Designing a minibinder against a SpoIIAA-like protein

The target is a SpoIIAA-like protein from Methylomagnum ishizawai: MWRVTYHSDNGVVEAVFGGELTPDELRTAVEATLEAARRHANFLVLADCLELRGGHSLFDLYALVDFLEASGIPPNFKEALLMPGAGREWFEGVEFWETACLNRGLAVRIFSDRAAALAWLLE

The starting binder has 90 residues: MSKKEKKKKKEAEEEVKRKLDLIELFIGYLKENKEKVTPEEREKAKEFILLQIREVIEILDPDISEEELEEKIEGYRKEVEKVFDEIFNN

A model of the two together, with the target as the first chain:
């Protein structure tokens, strides 16, 4: 399950991921996130992965990084990934996403604390 | 070494590290999920890993000839095959 919300008070697009998501569901969630960012002209994204358990492979994530890069992401794009850290189920997938995005020049960073994530996004 | 050269060297080292980190993460994933990885996915993973290795070589030796690069890639292909054999056949 996924949900995207735009927060007009701080200009952050929040995407919440819960449970297992198929590759198609994950792609749809990313598309909805980018649509919200474009609609509101704000590319500050908080991806809440606290309840994300998988449902897709690293092959699927790599293909999705290609899609994201091809989507015309502006240079001021920032994505904070909220995750409790190592040892949590599917942390490997979130870490892979962070690393693959950084490899493409996208500003993506993992946090374990929501307040720190928001502070980084709003710098 | 100048400050400019030190900065460029540091940036190259960081890029190399990210690519090596991707390889490590993918190998870890394969080890944890080897029973779920199809033969087709196995081959895609090898190609992904070899792509990262090619890019690392190009960063570390930007003047490398295509002939030398392909020789190095073929050597690494043999090593990747050994690693994959250990994962999927042991």
């Amino acid at each position: 399950m996924w949900r995207v919300t735009y927060h007009s008070d701080n200009g952050v697009v929040e995407a919440v991921f819960g449970g297992e998501l198929t590759p198609d569901e994950l792609r749809t969630a990313v598309e909805a996130t980018l649509e919200a960012a474009r609609r509101h002209a704000n590319f500050l994204v908080l991806a809440d992965c606290l309840e994300l358990r998988g449902g897709h492979s690293l092959f699927d994530l790599y293909a999705l990084v290609d899609f994201l890069e091809a989507s015309g992401i502006p240079p001021n794009f920032k994505e904070a990934l909220l995750m409790p850290g190592a040892g949590r189920e599917w942390f490997e997938g979130v870490e892979f996403w962070e690393t693959a995005c950084l490899n493409r020049g996208l500003a993506v960073r993992i946090f374990s604390d929501r307040a720190a994530a928001l502070a980084w996004l709003l710098e | 070494m100048s400050k400019k050269e030190k900065k460029k060297k540091k940036e190259a080292e960081e890029e190399v590290k990210r690519k090596l980190d991707l390889i490590e993460l993918f190998i870890g994933y394969l080890k944890e999920n080897k029973e779920k990885v199809t033969p087709e996915e196995r081959e895609k993973a090898k190609e992904f890993i070899l792509l990262q290795i090619r890019e690392v070589i190009e960063i570390l030796d930007p003047d490398i000839s295509e002939e030398e690069l392909e020789e190095k890639i073929e050597g690494y292909r043999k090593e990747v095959e050994k690693v994959f054999d250990e994962i999927f056949n042991n």

The site on the target is mostly helical. Leu58, Phe59, Tyr62, Phe96, Ala100 and Leu102 offer hydrophobic surface, Glu92 and Glu95 carry negative charge, Thr99 and Asn103 offer polar groups, and loops contribute Ser57 and Trp90. The binder meets them with helices 1 and 2.

Every gain, loss and neutral effect here is a computed estimate rather than a measurement, as is every structure. Each round mutates the working design, the best so far, and is compared with it.

1. Q: Binder Gly28 on helix 1 grazes target Glu92, and Ala45 on helix 2 rests against target Phe59. Which direction does affinity move with G28N and A45V? A: Sharply downward, by prediction. No reliable bound arrangement emerges. Valine may crowd Phe59, but either mutation could be responsible, and both are dropped.

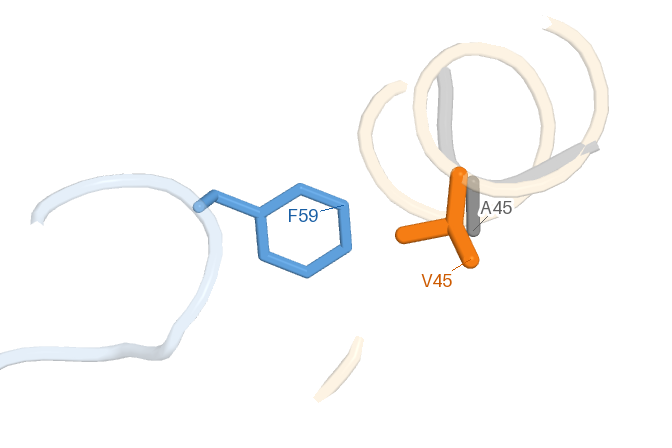
A45V overlaid on the earlier pose beside target Phe59, with the old side chain gray, the new one orange and the target's residues blue. These views use one predicted model apiece and draw its polar contacts as dashes; the text follows the consensus of the predictions, so the two can differ.

2. Q: On binder helix 1, Phe26 contacts target Leu58, Phe59 and Phe96, while its neighbour Leu30 meets Phe59. How would you rate F26W with L30F? A: Very harmful, according to the prediction. The binder cannot be placed with confidence, perhaps because two enlarged side chains overfill the space around Phe59.

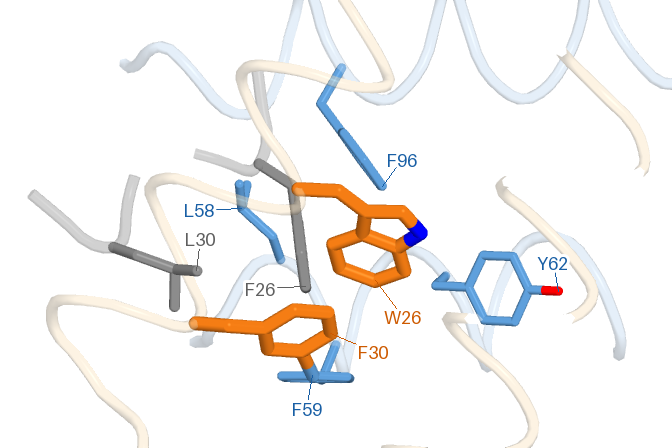
F26W and L30F with target Leu58, Phe59, Tyr62 and Phe96.

3. Q: Binder Tyr29 on helix 1 lies against target Ser57, Leu58 and Phe59. If I introduce Y29W, does binding go down? A: Yes, predicted binding drops. The pose becomes uncertain. Tryptophan is still aromatic, but its wider ring system may fit poorly here.

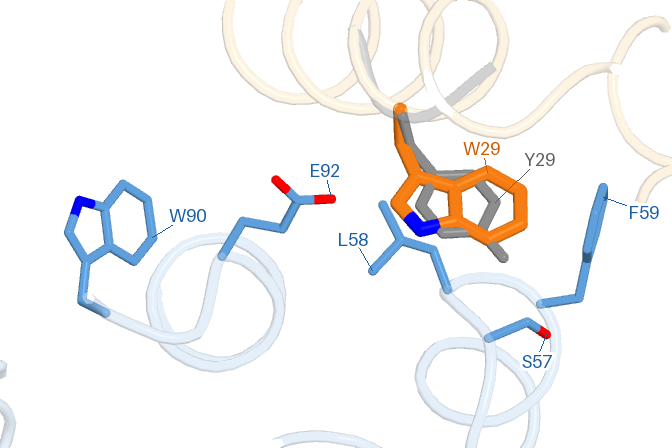
Y29W with target Ser57, Leu58, Phe59, Trp90 and Glu92.

4. Q: Binder Asp21 on helix 1 only brushes target Thr99. Does D21K favour binding or disfavour it? A: It favours predicted binding and joins the working design. Lys21 lies along target Glu95 and Thr99 and forms a salt bridge with Glu95, so a longer side chain of complementary charge probably explains the gain. Nearby, binder Arg18 gains contact with target Thr99 and Asn103, including a hydrogen bond to the latter. Binder Lys19 loses its hydrogen bond to Asn103, and binder Leu22 its packing there.

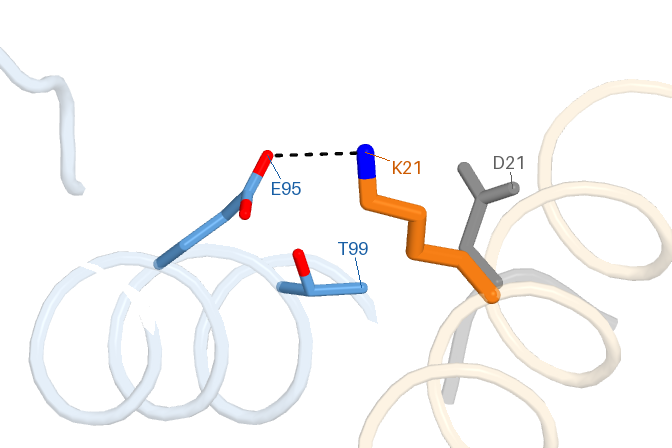
D21K with target Glu95 and Thr99.

5. Q: On binder helix 1, Leu22 nestles against target Phe96, Thr99 and Ala100, and Leu30 starts out beside target Phe59. Would L22S with L30D hurt the binder's grip? A: Yes, it is expected to weaken binding greatly. There is no dependable pose. Replacing two leucines with small polar residues probably strips away hydrophobic packing, though their shares cannot be separated.

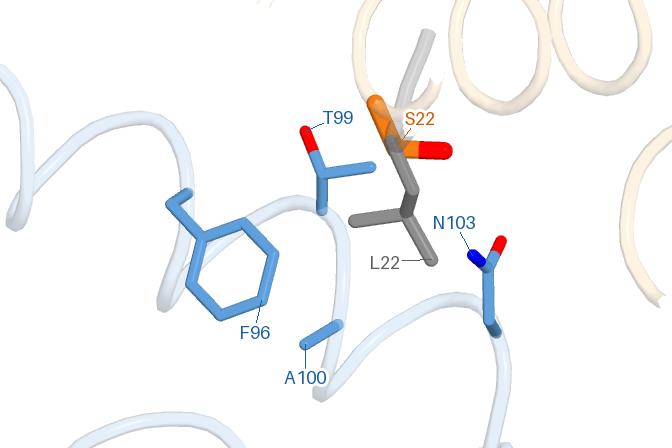
L22S with target Phe96, Thr99, Ala100 and Asn103.

6. Q: On binder helix 2, Glu41 leans on target Phe59 and Lys44 just reaches it. Do E41F and K44G make a weaker binder? A: Yes, a far weaker one in the prediction. Its placement is unresolved. The new ring may not fit, and glycine may destabilize the helix.

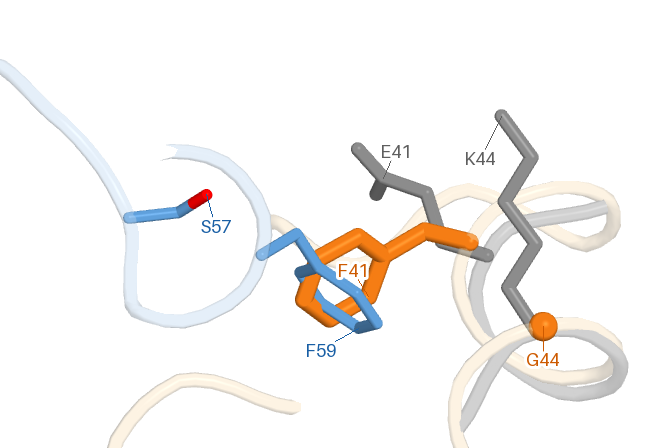
E41F and K44G overlaid on the earlier pose, with target Ser57 and Phe59.

7. Q: Binder Phe26 touches target Leu58, Phe59 and Phe96, and binder Ala45 also meets Phe59. Which way does affinity move with F26Y and A45Y? A: Computed affinity falls steeply. No trustworthy pose remains. Crowding is plausible, especially from alanine to tyrosine, but neither mutation is tested alone.

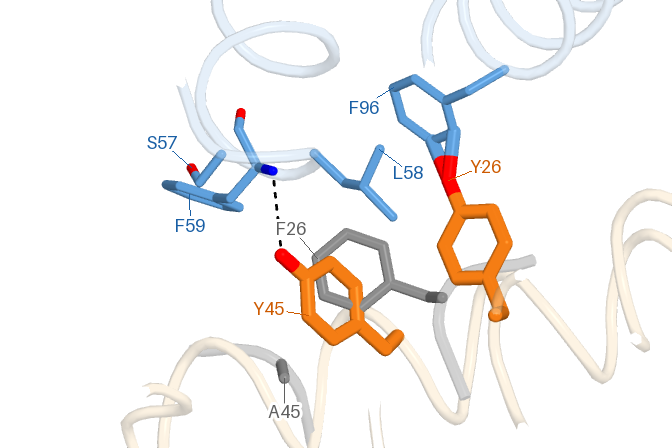
F26Y and A45Y with target Ser57, Leu58, Phe59 and Phe96.

8. Q: On binder helix 1, Lys19 skims target Asn103, and Leu25 sits against target Glu95 and Phe96. How do K19S and L25M rate? A: Most likely neutral, by prediction, so neither is kept. Ser19 hydrogen-bonds to Asn103, and Met25 retains leucine's partners. However, binder Glu32 approaches the like-charged target Glu92, and binder Tyr29 loses contact with target Trp90. These effects may cancel.

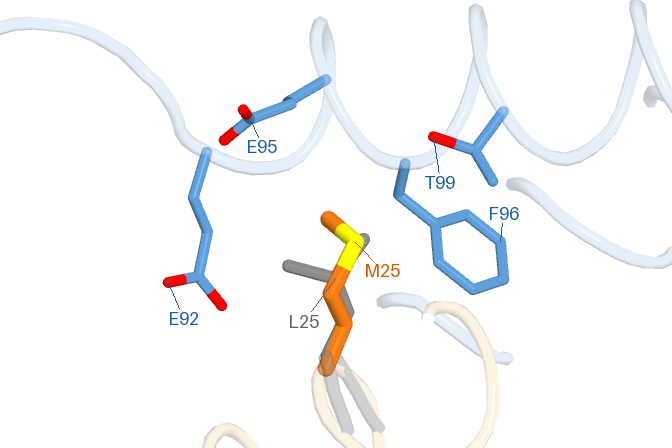
L25M with target Glu92, Glu95, Phe96 and Thr99.

9. Q: Binder Tyr29 spans target Ser57, Leu58, Phe59 and Trp90 in the working design. If I introduce Y29T, does binding go down? A: Yes, modelled binding drops a long way. No convincing pose is found. Threonine is probably too short to cover this patch. Together with round 3, this suggests that tyrosine's size and shape both matter.

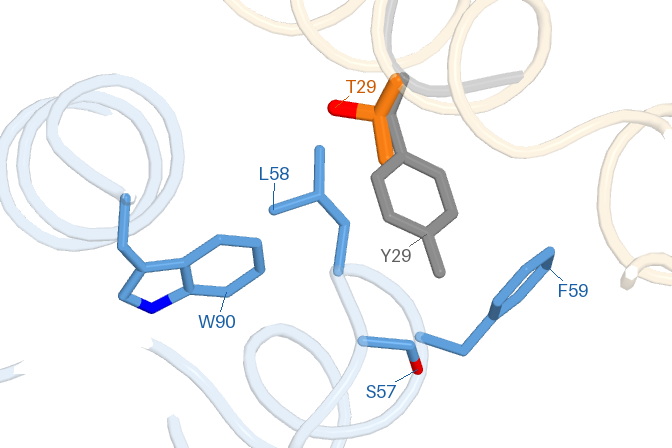
Y29T overlaid on the earlier pose, with target Ser57, Leu58, Phe59 and Trp90.

10. Q: Binder Glu41 rests against target Phe59. Does E41Y favour binding or disfavour it? A: It strongly disfavours predicted binding. The arrangement is uncertain, so contacts offer no explanation. As in round 6, a rigid ring may fit less well than flexible glutamate, even beside an aromatic partner.

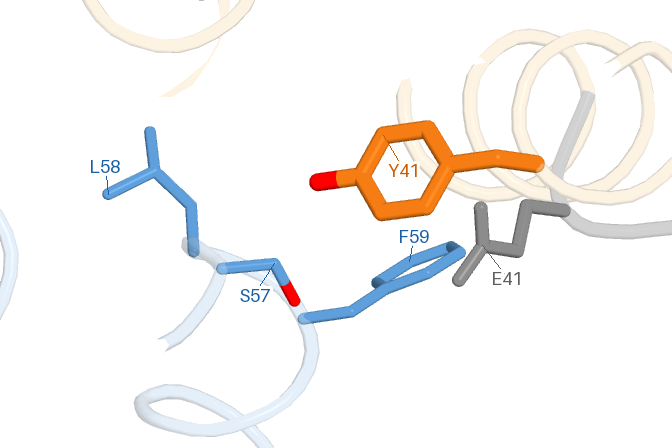
E41Y with target Ser57, Leu58 and Phe59.

11. Q: Binder Phe26 presses against target Leu58, Phe59 and Phe96. Would F26M hurt the grip? A: No, it is predicted to improve it, and is carried forward. Met26 keeps only Phe59 as a partner, so contacts alone do not explain the gain. A slimmer, flexible hydrophobic chain may let the surrounding interface settle more comfortably.

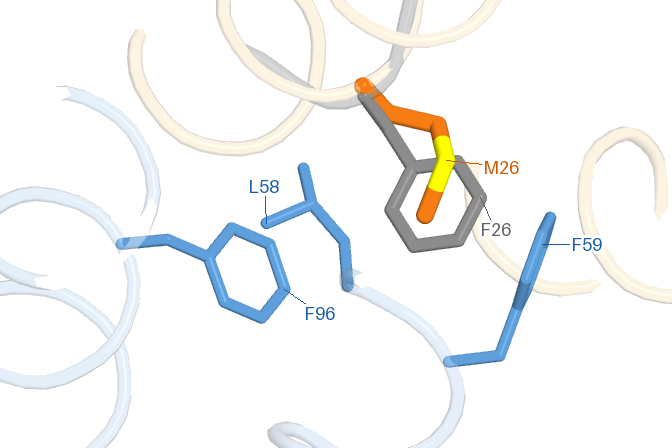
F26M with target Leu58, Phe59 and Phe96.

12. Q: Binder Glu15 and Lys19 on helix 1 each make glancing contact with target Asn103. Do E15K and K19N make a weaker binder? A: No, a stronger one by prediction, and both are kept. Asn19 hydrogen-bonds to Asn103, while Lys15 stays peripheral. The bond may help, but serine also makes one in round 8 without a net gain, so the credit belongs to the pair.

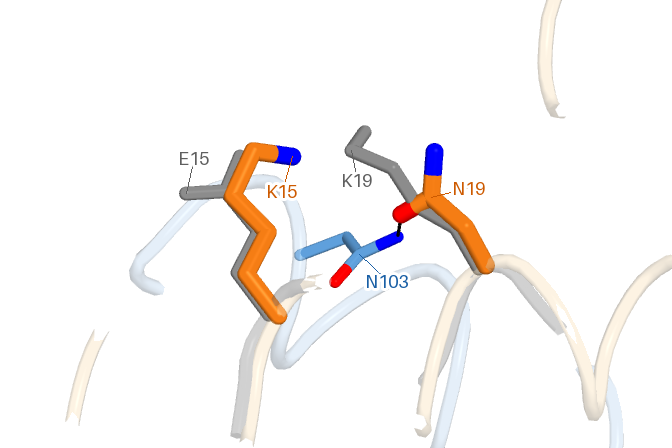
K19N and E15K with target Asn103.

13. Q: Binder Lys21 contacts target Thr99 and forms a salt bridge with target Glu95, while Gln52 on binder helix 2 grazes target Tyr62 and Asn103. Where does affinity move with K21Q and Q52L? A: Downward, as computed. Gln21 hydrogen-bonds to Glu95 and Thr99, and Leu52 has no lasting target contact. Neutral hydrogen bonds may be a poor substitute for the charge pair, although Q52L could contribute.

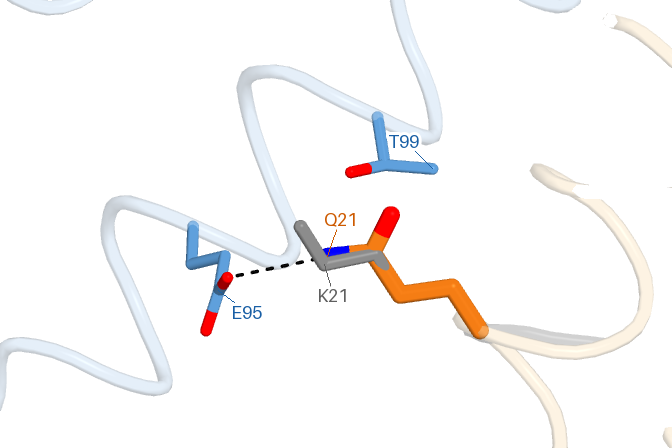
K21Q with target Glu95 and Thr99.

14. Q: On binder helix 2, Phe48 meets target Tyr62 and Phe96, and nearby Leu51 brushes Tyr62. How would you rate F48W with L51R? A: Harmful, by prediction. Trp48 keeps the same partners, and Arg51 finds no steady one. Binder Met26 gains target Leu58, but binder Tyr29 loses target Phe59, suggesting that the pair disturbs neighbouring packing.

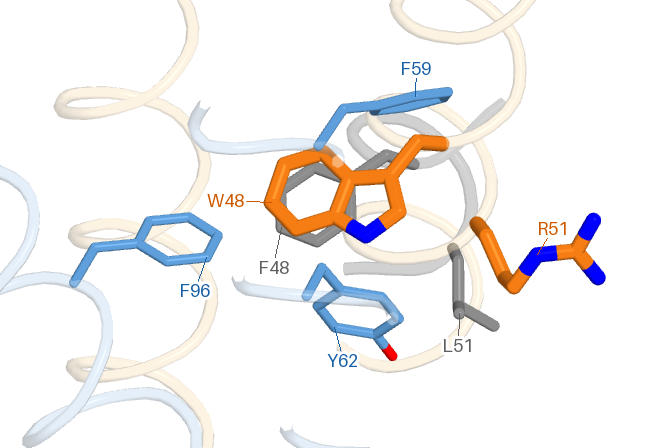
F48W and L51R with target Phe59, Tyr62 and Phe96.

15. Q: Binder Lys44 and Lys46 on helix 2 currently lack persistent target contacts. If I introduce K44E and K46E, does binding go down? A: No, predicted binding goes up, and both enter the working design. Glu44 lies against target Phe59, while Glu46 remains unengaged. The added packing or the shift in charge may help, but neither mutation is isolated.

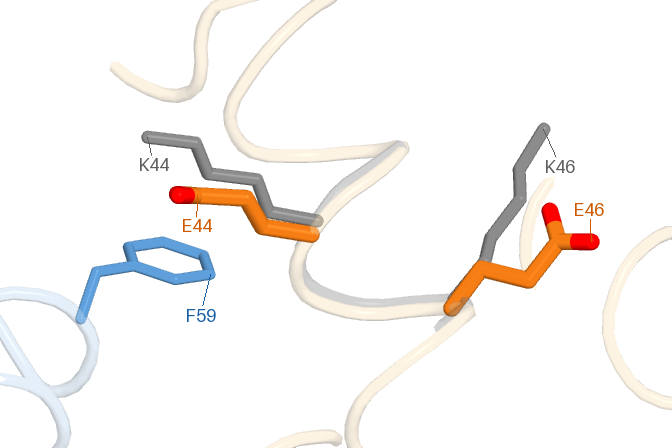
K44E and K46E with target Phe59.

16. Q: Binder Arg18 on helix 1 contacts target Thr99, Leu102 and Asn103, hydrogen-bonding to the last. Binder Leu22 contacts target Phe96, Thr99 and Ala100. Do R18I and L22T favour binding or disfavour it? A: They heavily disfavour modelled binding. Ile18 keeps the packing without the bond. Thr22 keeps Phe96, loses Ala100 and hydrogen-bonds to Thr99 and Asn103. Binder Gln52 gains a bond to Asn103 as binder Asn19 loses one. The new polar contacts apparently cannot repay what is lost.

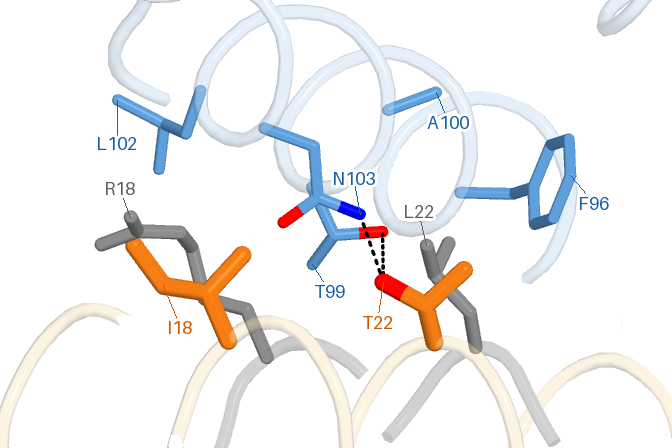
R18I and L22T with target Phe96, Thr99, Ala100, Leu102 and Asn103.

17. Q: Binder Lys15 hardly reaches target Asn103, while binder Phe48 sits against target Tyr62 and Phe96. Would K15L with F48G hurt the grip? A: Yes, severely, in the prediction. Leu15 remains marginal, and Gly48 makes no stable contact. Binder Gln52 gains a hydrogen bond to Tyr62, but binder Arg18 loses its bond to Asn103 and binder Glu44 leaves target Phe59. Removing the ring probably leaves a gap, though K15L may share the blame.

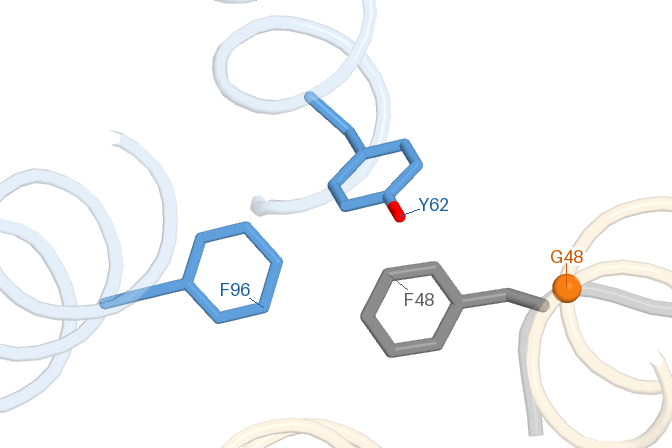
F48G with target Tyr62 and Phe96.

The best design overall carries E15K, K19N, D21K, F26M, K44E and K46E. It is predicted to bind far better than the start, with a confidently modelled interface: MSKKEKKKKKEAEEKVKRNLKLIELMIGYLKENKEKVTPEEREEAEEFILLQIREVIEILDPDISEEELEEKIEGYRKEVEKVFDEIFNN

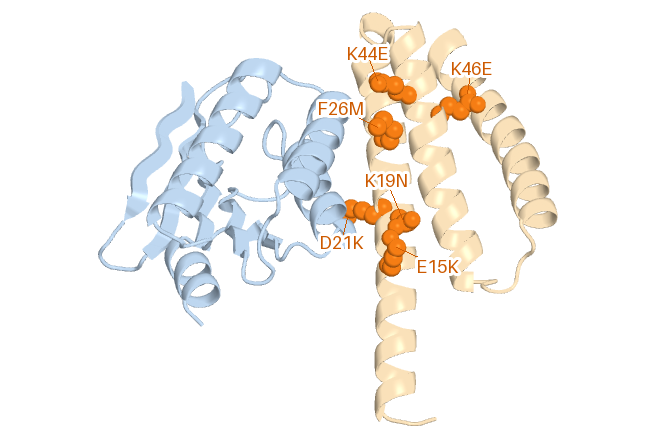
The final complex, with the target pale blue, the binder pale orange and side chains that differ from the start as orange spheres.

For this target, the predictions favour a closely fitted hydrophobic centre. Binder Leu22, Leu25 and Phe48 cover target Phe96, with Phe48 also reaching target Tyr62. Around target Phe59, they favour flexible methionine at binder position 26 and tyrosine at 29, accompanied by small Ala45 and glutamates at 41 and 44. At the polar edge, they favour a positive side chain at binder position 21 facing target Glu95, with binder Arg18 and Asn19 hydrogen-bonding to target Asn103.

The predictions argue against tryptophan or threonine at binder position 29 and aromatic rings at 41. With less certainty, because the mutations come in pairs, they also discourage adding bulk at 26, 30, 45 or 48 and shrinking the hydrophobic side chains at 22 or 48.